Mutation Notes: A Nanobody Against a Tetratricopeptide Repeat-Containing Protein

The target is a tetratricopeptide repeat-containing protein from Pedobacter, possibly a single domain of it.

Target sequence: MKTVLLLLFVWLKIGTPDLSACRRLLDGSFGSEKVTGQFYGQLKDVDEDDAPVMLGFRAMSEFMMSKHLVNPFSRISHFNRGRRLLEAAIEKDHTSAELLFFRLAIQSNAPSLLRYSSNIREDKLNLICYLKTGANQPHADKELHKRIKYYLLVNPYCTGEEKTLIKTL

Starting nanobody, the first template, numbered sequentially along the chain: QVQLVESGGGLVQPGGSLRLSCAASGFTVRERDMYWVRQAPGKGPEWLSHMSPYSGSTKYTDSVKGRFTISRDNAKNTLYLQMNSLKPDDTAVYYCVALDLYDDGRLYWGQGTQVTVSS

All structures and binding outcomes below are computed estimates from models, and none has been tested in the laboratory.

1. The first mutant carries D104S and G105A, neighbors in the binder's CDR3 loop. In the template, D104 forms a salt bridge with target R83, and G105 only grazes I76 and N80. Together, D104S and G105A leave the binder about as good as before, by prediction, so the template stays. S104 now makes only slight contact with R83, and A105 touches little more than glycine did. Y102 of the binder also loses its hydrogen bond to the backbone of I106. The lost salt bridge probably contributed little overall.

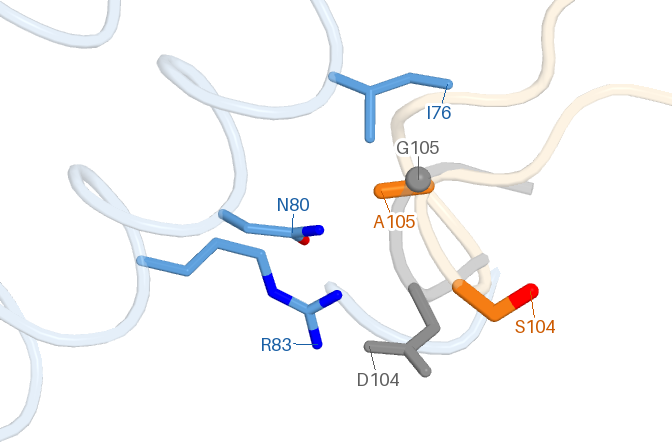
D104S and G105A near target residues I76, N80 and R83, with old side chains in gray, new ones in orange and the target in blue. Only one of the repeated predictions is pictured each time, with dashes for its possible hydrogen bonds; the description keeps to bonds found in a majority of the models.

2. This mutant combines L99G and Y102R, both in CDR3. L99 packs against R75 and I76 on a target helix. Y102 lies across F79, I106, N109, A110, P111 and Y116, and its side chain hydrogen-bonds to the backbone of I106. If this binder is edited by L99G and Y102R, it is predicted to bind the target far less strongly, and the template is kept. The model gives no reliable placement, so new contacts cannot be read. A likely factor is that glycine has no side chain to replace leucine's nonpolar contacts, though the pair is not separated here.

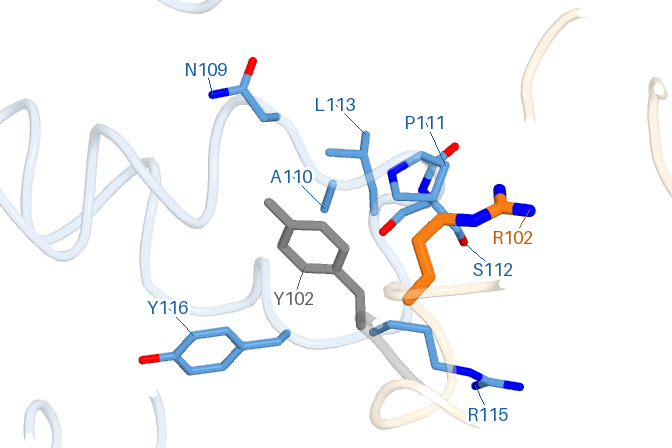
Y102R, laid onto the template's pose, near target residues N109, A110, P111, S112, L113, R115 and Y116.

3. Here R32Y, in CDR1, joins D104S and G105A. R32 has no lasting contact with the target; D104 and G105 are as described for mutant 1. If we introduce all three, what we expect to see is roughly steady binding, so the template does not change. Y32 now packs on L113 in a target loop, while S104 loses touch with R83 and A105 only brushes I76, F79 and N80. L101 also gives up its packing on R75, and Y102 its bond to the I106 backbone. Perhaps the new aromatic contact is offset by these losses.

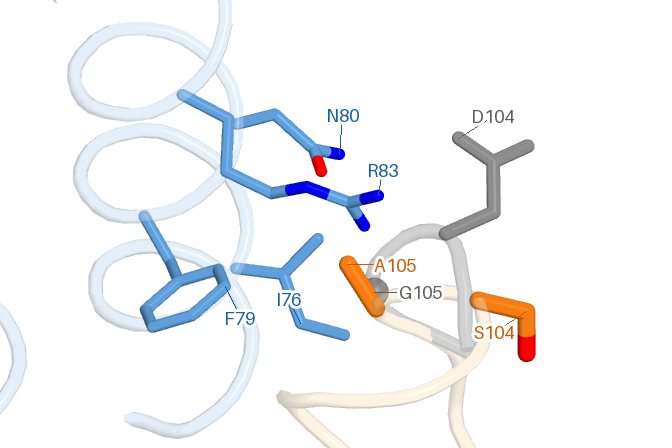
R32Y, D104S and G105A mutant, showing positions 104 and 105 near target residues I76, F79, N80 and R83.

4. The next mutant has Y35L in CDR1, K59I in CDR2 and G105L in CDR3. Y35 packs on P72, and its side chain hydrogen-bonds to R75 and to the backbone of V70. K59 packs on V70, and G105 makes only faint contact with I76 and N80. With Y35L, K59I and G105L, the binder likely ranks far below the template, which therefore stays. No dependable pose emerges. Leucine cannot form the side-chain hydrogen bonds that Y35 made, which may be part of the cost, but the three mutations are not told apart.

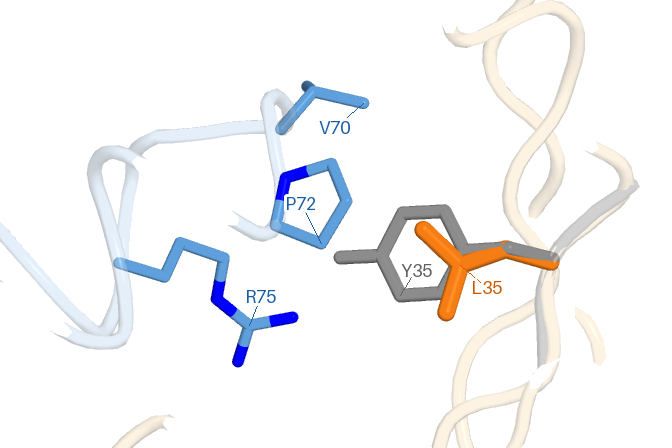
Y35L, laid onto the template's pose, near target residues V70, P72 and R75.

5. Three CDR3 mutations come together: L101P, D104E and G105T. L101 packs on R75, I76 and F79, D104 holds its salt bridge with R83, and G105 has its slight contacts with I76 and N80. Predicted affinity for the L101P, D104E, G105T variant goes down sharply, and the template remains. The binder shifts on the target. P101 has no lasting contact, E104 only skims S66, I76 and F79, and T105 packs on I76 and F79. Binder R106 also moves close to target R115, where two positive charges would be expected to repel.

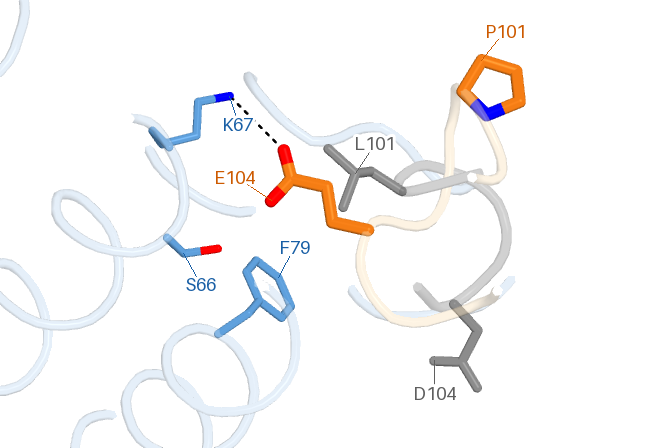
L101P and D104E, with the old binder laid onto the new pose, near target residues S66, K67 and F79.

6. This mutant pairs D103P with G105A in CDR3. D103 packs on target R115 and forms a salt bridge with it; G105 still barely meets I76 and N80. D103P and G105A leave what is predicted to be a stronger binder, and it becomes the new template. The backbone of P103 now hydrogen-bonds to R83. A105 packs on I76 and F79, and its backbone bonds to N80. Y102 gains contact with Q107, although L101 loses its packing on R75 and I76. Alanine's small nonpolar side chain plausibly suits I76 and F79, but the gain belongs to the pair.

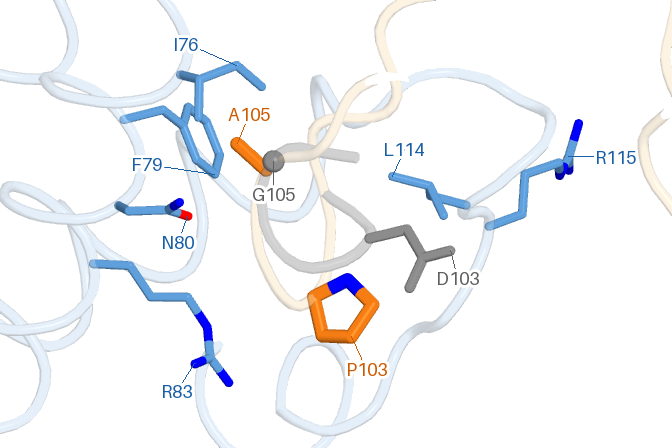
D103P and G105A near target residues I76, F79, N80, R83, L114 and R115.

7. On the new template come E31D and R32Y in CDR1 and D104S in CDR3. E31 has no lasting contact, R32 just reaches L113, and D104 keeps its salt bridge with R83. If this binder is edited by E31D, R32Y and D104S, it is expected to bind the target more strongly, and it is carried forward as the template. D31 still makes no steady contact, and S104 touches N80 and R83 only lightly. Y32 packs on P111, S112 and L113, and its side chain hydrogen-bonds to the S112 backbone. Tyrosine offers both an aromatic ring and a polar hydroxyl, which probably suits this loop.

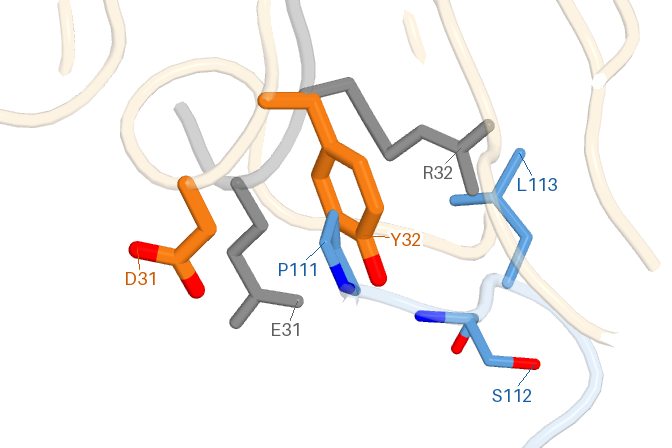
E31D and R32Y near target residues P111, S112 and L113.

8. H50E in CDR2 is combined with L107V in CDR3. H50 packs on V70, and L107 packs on P72, F73 and I76. If we introduce H50E and L107V, what we expect to see is much looser binding, so the template holds. The pose differs. E50 forms a salt bridge with R75, while V107 packs on F73 alone. Valine is smaller than leucine and probably covers less of the nonpolar surface; the new salt bridge does not appear to compensate.

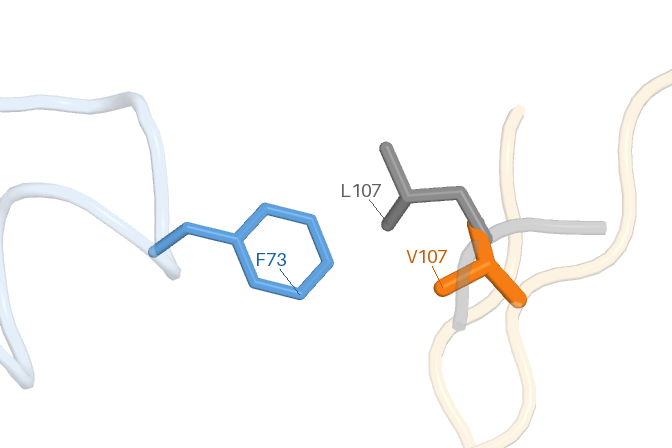
L107V, with the old binder laid onto the new pose, near target residue F73.

9. L107V returns, now beside Y35W in CDR1. Y35 packs on P72 and hydrogen-bonds through its side chain to R75 and the V70 backbone; L107 has the same three partners as before. With Y35W and L107V, the binder likely ranks far below the template, which stays in place. W35 keeps the bond to the V70 backbone and packs on P72 and R75, but its hydrogen bond to R75 is gone. V107 packs only on I76, and A105 loses F79. Again, the smaller valine may leave nonpolar surface uncovered, though Y35W could share the blame.

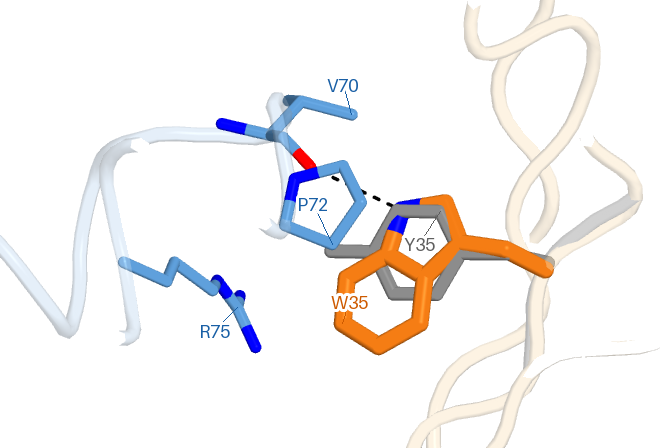
Y35W near target residues V70, P72 and R75.

10. This mutant has K59R in CDR2 and Y102Q in CDR3. K59 packs on V70. In the current template Y102 packs on Q107 and S118, hydrogen-bonds to Q107, and makes backbone hydrogen bonds to P111 and S112. Predicted affinity for the K59R, Y102Q variant stays about the same, and the template is unchanged. R59 still packs on V70. Q102 packs on Q107, A110 and S112, its side chain bonds to the backbones of Q107 and A110, and the backbone link to P111 survives. Glutamine's polar side chain seems able to stand in for tyrosine here.

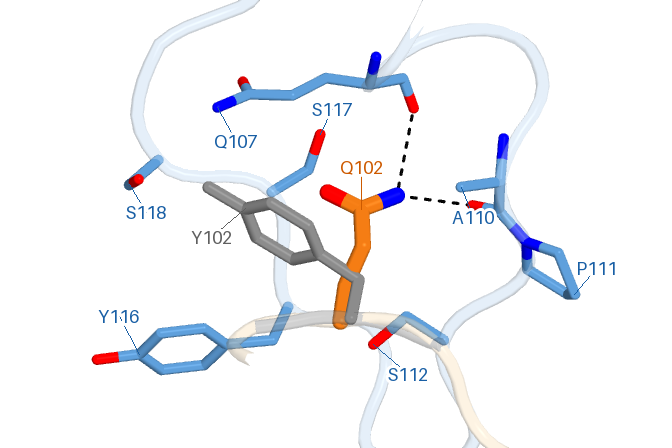
Y102Q near target residues Q107, A110, P111, S112, Y116, S117 and S118.

11. The mutations are Y54G in CDR2 and S104H in CDR3. Y54 has no lasting contact with the target, and S104 only grazes N80 and R83. Y54G and S104H leave a binder predicted to be stronger, and it becomes the template. G54 still touches nothing steadily, whereas H104 packs on R83 and hydrogen-bonds to it. Y102 also packs on R83 and I106, while D100 loses its packing on S112. Histidine is larger than serine, and probably fills the space beside R83 better, although Y54G is not ruled out as a contributor.

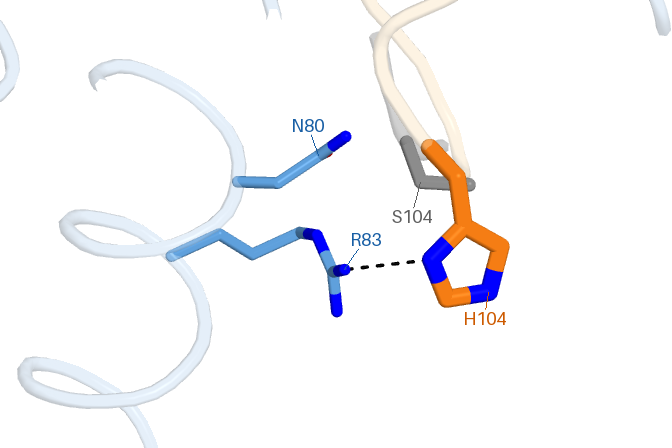
S104H near target residues N80 and R83.

12. Three CDR3 mutations follow: P103V, R106W and Y108M. P103 packs on Y116 and its backbone hydrogen-bonds to R83; R106 lightly touches I76 and L114; Y108 packs on L113. If this binder is edited by P103V, R106W and Y108M, it is predicted to bind the target far less strongly, so the template is retained. V103 packs on R115, and neither W106 nor M108 finds a lasting partner. Binder residues V2 and F27 also come away from L113, and Y32 from P111. The likely cost is lost nonpolar cover over L113, with no single mutation identified as the cause.

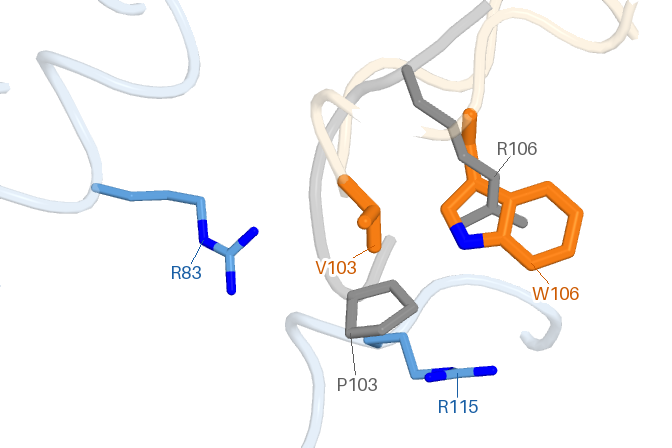
P103V and R106W, with the old binder laid onto the new pose, near target residues R83 and R115.

13. Now D33S in CDR1 meets H104D and A105P in CDR3. D33 forms a salt bridge with R75. H104 packs on and hydrogen-bonds to R83, and A105 packs on I76 and F79 while its backbone bonds to N80. If we introduce D33S, H104D and A105P, what we expect to see is far looser binding, and the template stays. S33 keeps only a hydrogen bond to R75, D104 forms a salt bridge with R83, and P105 packs on I76, F79 and N80 without the backbone bond. Serine carries no charge to pair with R75, a probable part of the loss.

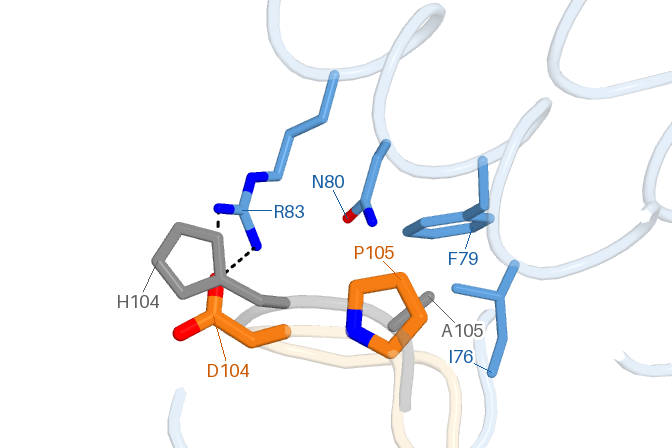
H104D and A105P near target residues I76, F79, N80 and R83.

14. D33S appears again, this time with R106Y in CDR3. D33 supplies the salt bridge to R75, and R106 only brushes I76 and L114. With D33S and R106Y, the binder likely ranks far below the template, which is kept. S33 hydrogen-bonds to R75, and Y106 barely meets I76. L101 loses its packing on A110, and Y102 its packing on R83. The missing negative charge opposite R75 is the likeliest reason, as position 106 has little contact either way.

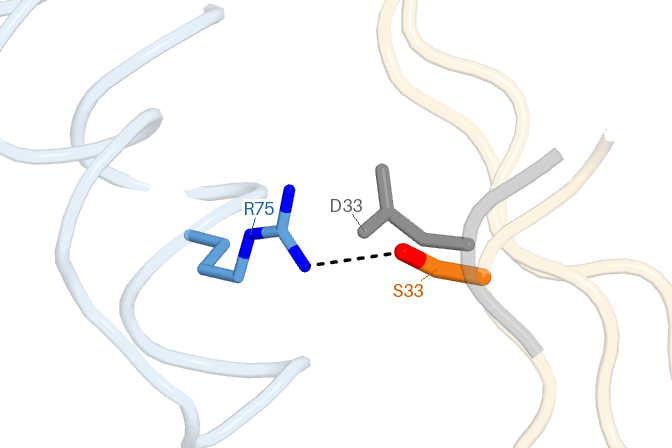
D33S near target residue R75.

15. This mutant joins D33Y in CDR1 to L99E in CDR3. Both template residues meet R75: D33 through its salt bridge, L99 by packing. Predicted affinity for the D33Y, L99E variant goes down by a large margin, and the template does not move. The model settles on no trustworthy pose, so the contacts cannot explain the result. Tyrosine, like serine, lacks the negative charge of D33, which may matter, but L99E changes the same neighborhood.

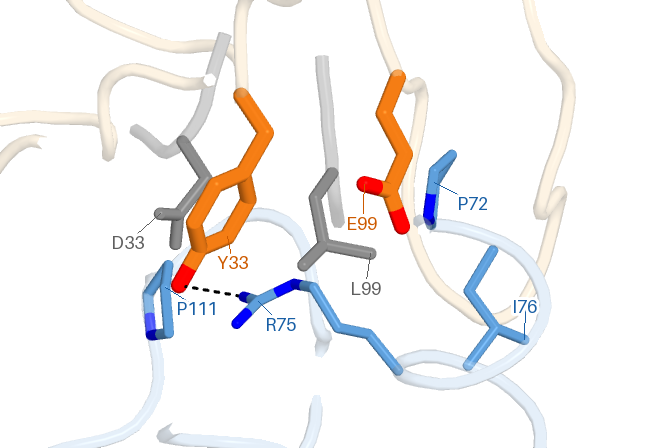
D33Y and L99E near target residues P72, R75, I76 and P111.

16. Y102W and P103R sit side by side in CDR3. Y102 packs on F79, R83, I106, Q107, A110 and Y116, and its backbone bonds to S112. P103 packs on Y116, with a backbone bond to R83. Y102W and P103R leave a much weaker binder, by prediction, and the template stands. W102 packs on F79, I106, N109, A110, P111 and L114, but R103 only skims L113 and R115. V2 and F27 lose L113, and Y32 loses P111. As with P103V, the contacts of P103 with R83 and Y116 disappear, which may be part of the cost.

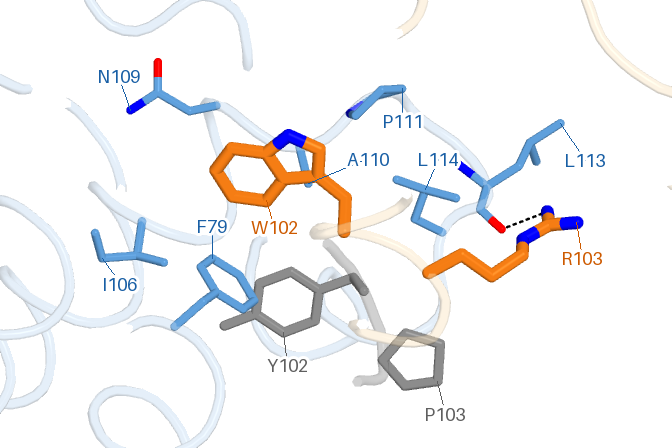
Y102W and P103R near target residues F79, I106, N109, A110, P111, L113 and L114.

17. Two CDR1 mutations come together: Y32F and Y35H. Y32 packs on P111, S112 and L113, and its side chain bonds to the S112 backbone. Y35 packs on P72 and bonds to R75 and the V70 backbone. If this binder is edited by Y32F and Y35H, it is expected to bind the target far less strongly, so the template is kept. F32 retains the packing but not the hydrogen bond, and H35 keeps only P72. Phenylalanine lacks tyrosine's hydroxyl, so lost polar contacts are a reasonable explanation, shared between the two positions.

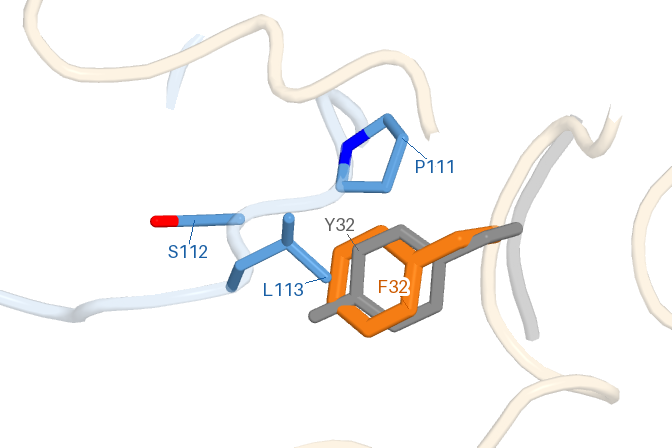
Y32F near target residues P111, S112 and L113.

The best design is therefore the template set by mutant 11. It differs from the start by E31D, R32Y, Y54G, D103P, D104H and G105A, and is predicted to bind far more strongly.

Final nanobody: QVQLVESGGGLVQPGGSLRLSCAASGFTVRDYDMYWVRQAPGKGPEWLSHMSPGSGSTKYTDSVKGRFTISRDNAKNTLYLQMNSLKPDDTAVYYCVALDLYPHARLYWGQGTQVTVSS

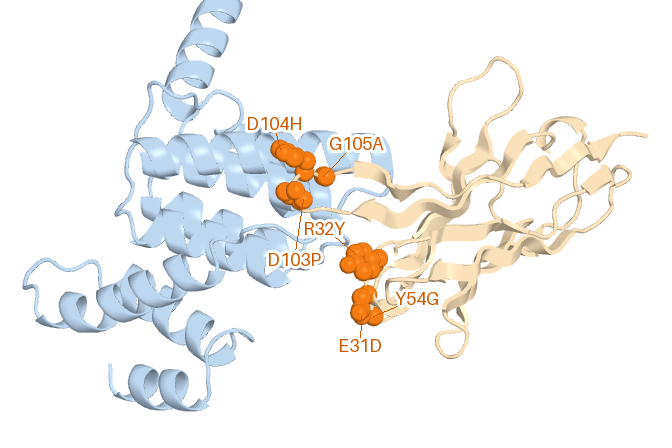
The whole final complex, with the target in pale blue, the binder in pale orange and the side chains that differ from the start as orange spheres.

What does this target want from a binder? The predictions favor a negative charge opposite R75, supplied by D33: serine and tyrosine there both appear only in much weaker mutants, always with companions. They also favor tyrosine at position 35, which packs on P72 and hydrogen-bonds to R75 and V70. Leucine, tryptophan and histidine all coincide with large losses, again never alone.

Along the helix, F73 and I76 call for a nonpolar side chain of full size. L107 fits, and both mutants with the shorter valine fare badly. A small alanine at 105 suits I76 and F79, while H104 engages R83. Serine at 104 is tolerated, so that contact looks helpful rather than essential. P103 accompanies the first gain, and its replacement by valine or arginine accompanies large losses.

Around P111, S112 and L113, the predictions favor tyrosine at 32, though its benefit shows only in some combinations. Position 102 accepts tyrosine or glutamine; arginine and tryptophan there occur only in much weaker mutants. K59 can become arginine without apparent cost.

What to avoid, then, is removing the charge at 33, trimming L107, or giving up the polar contacts of Y35. Because most mutations came in groups, testing them singly would be the natural next step.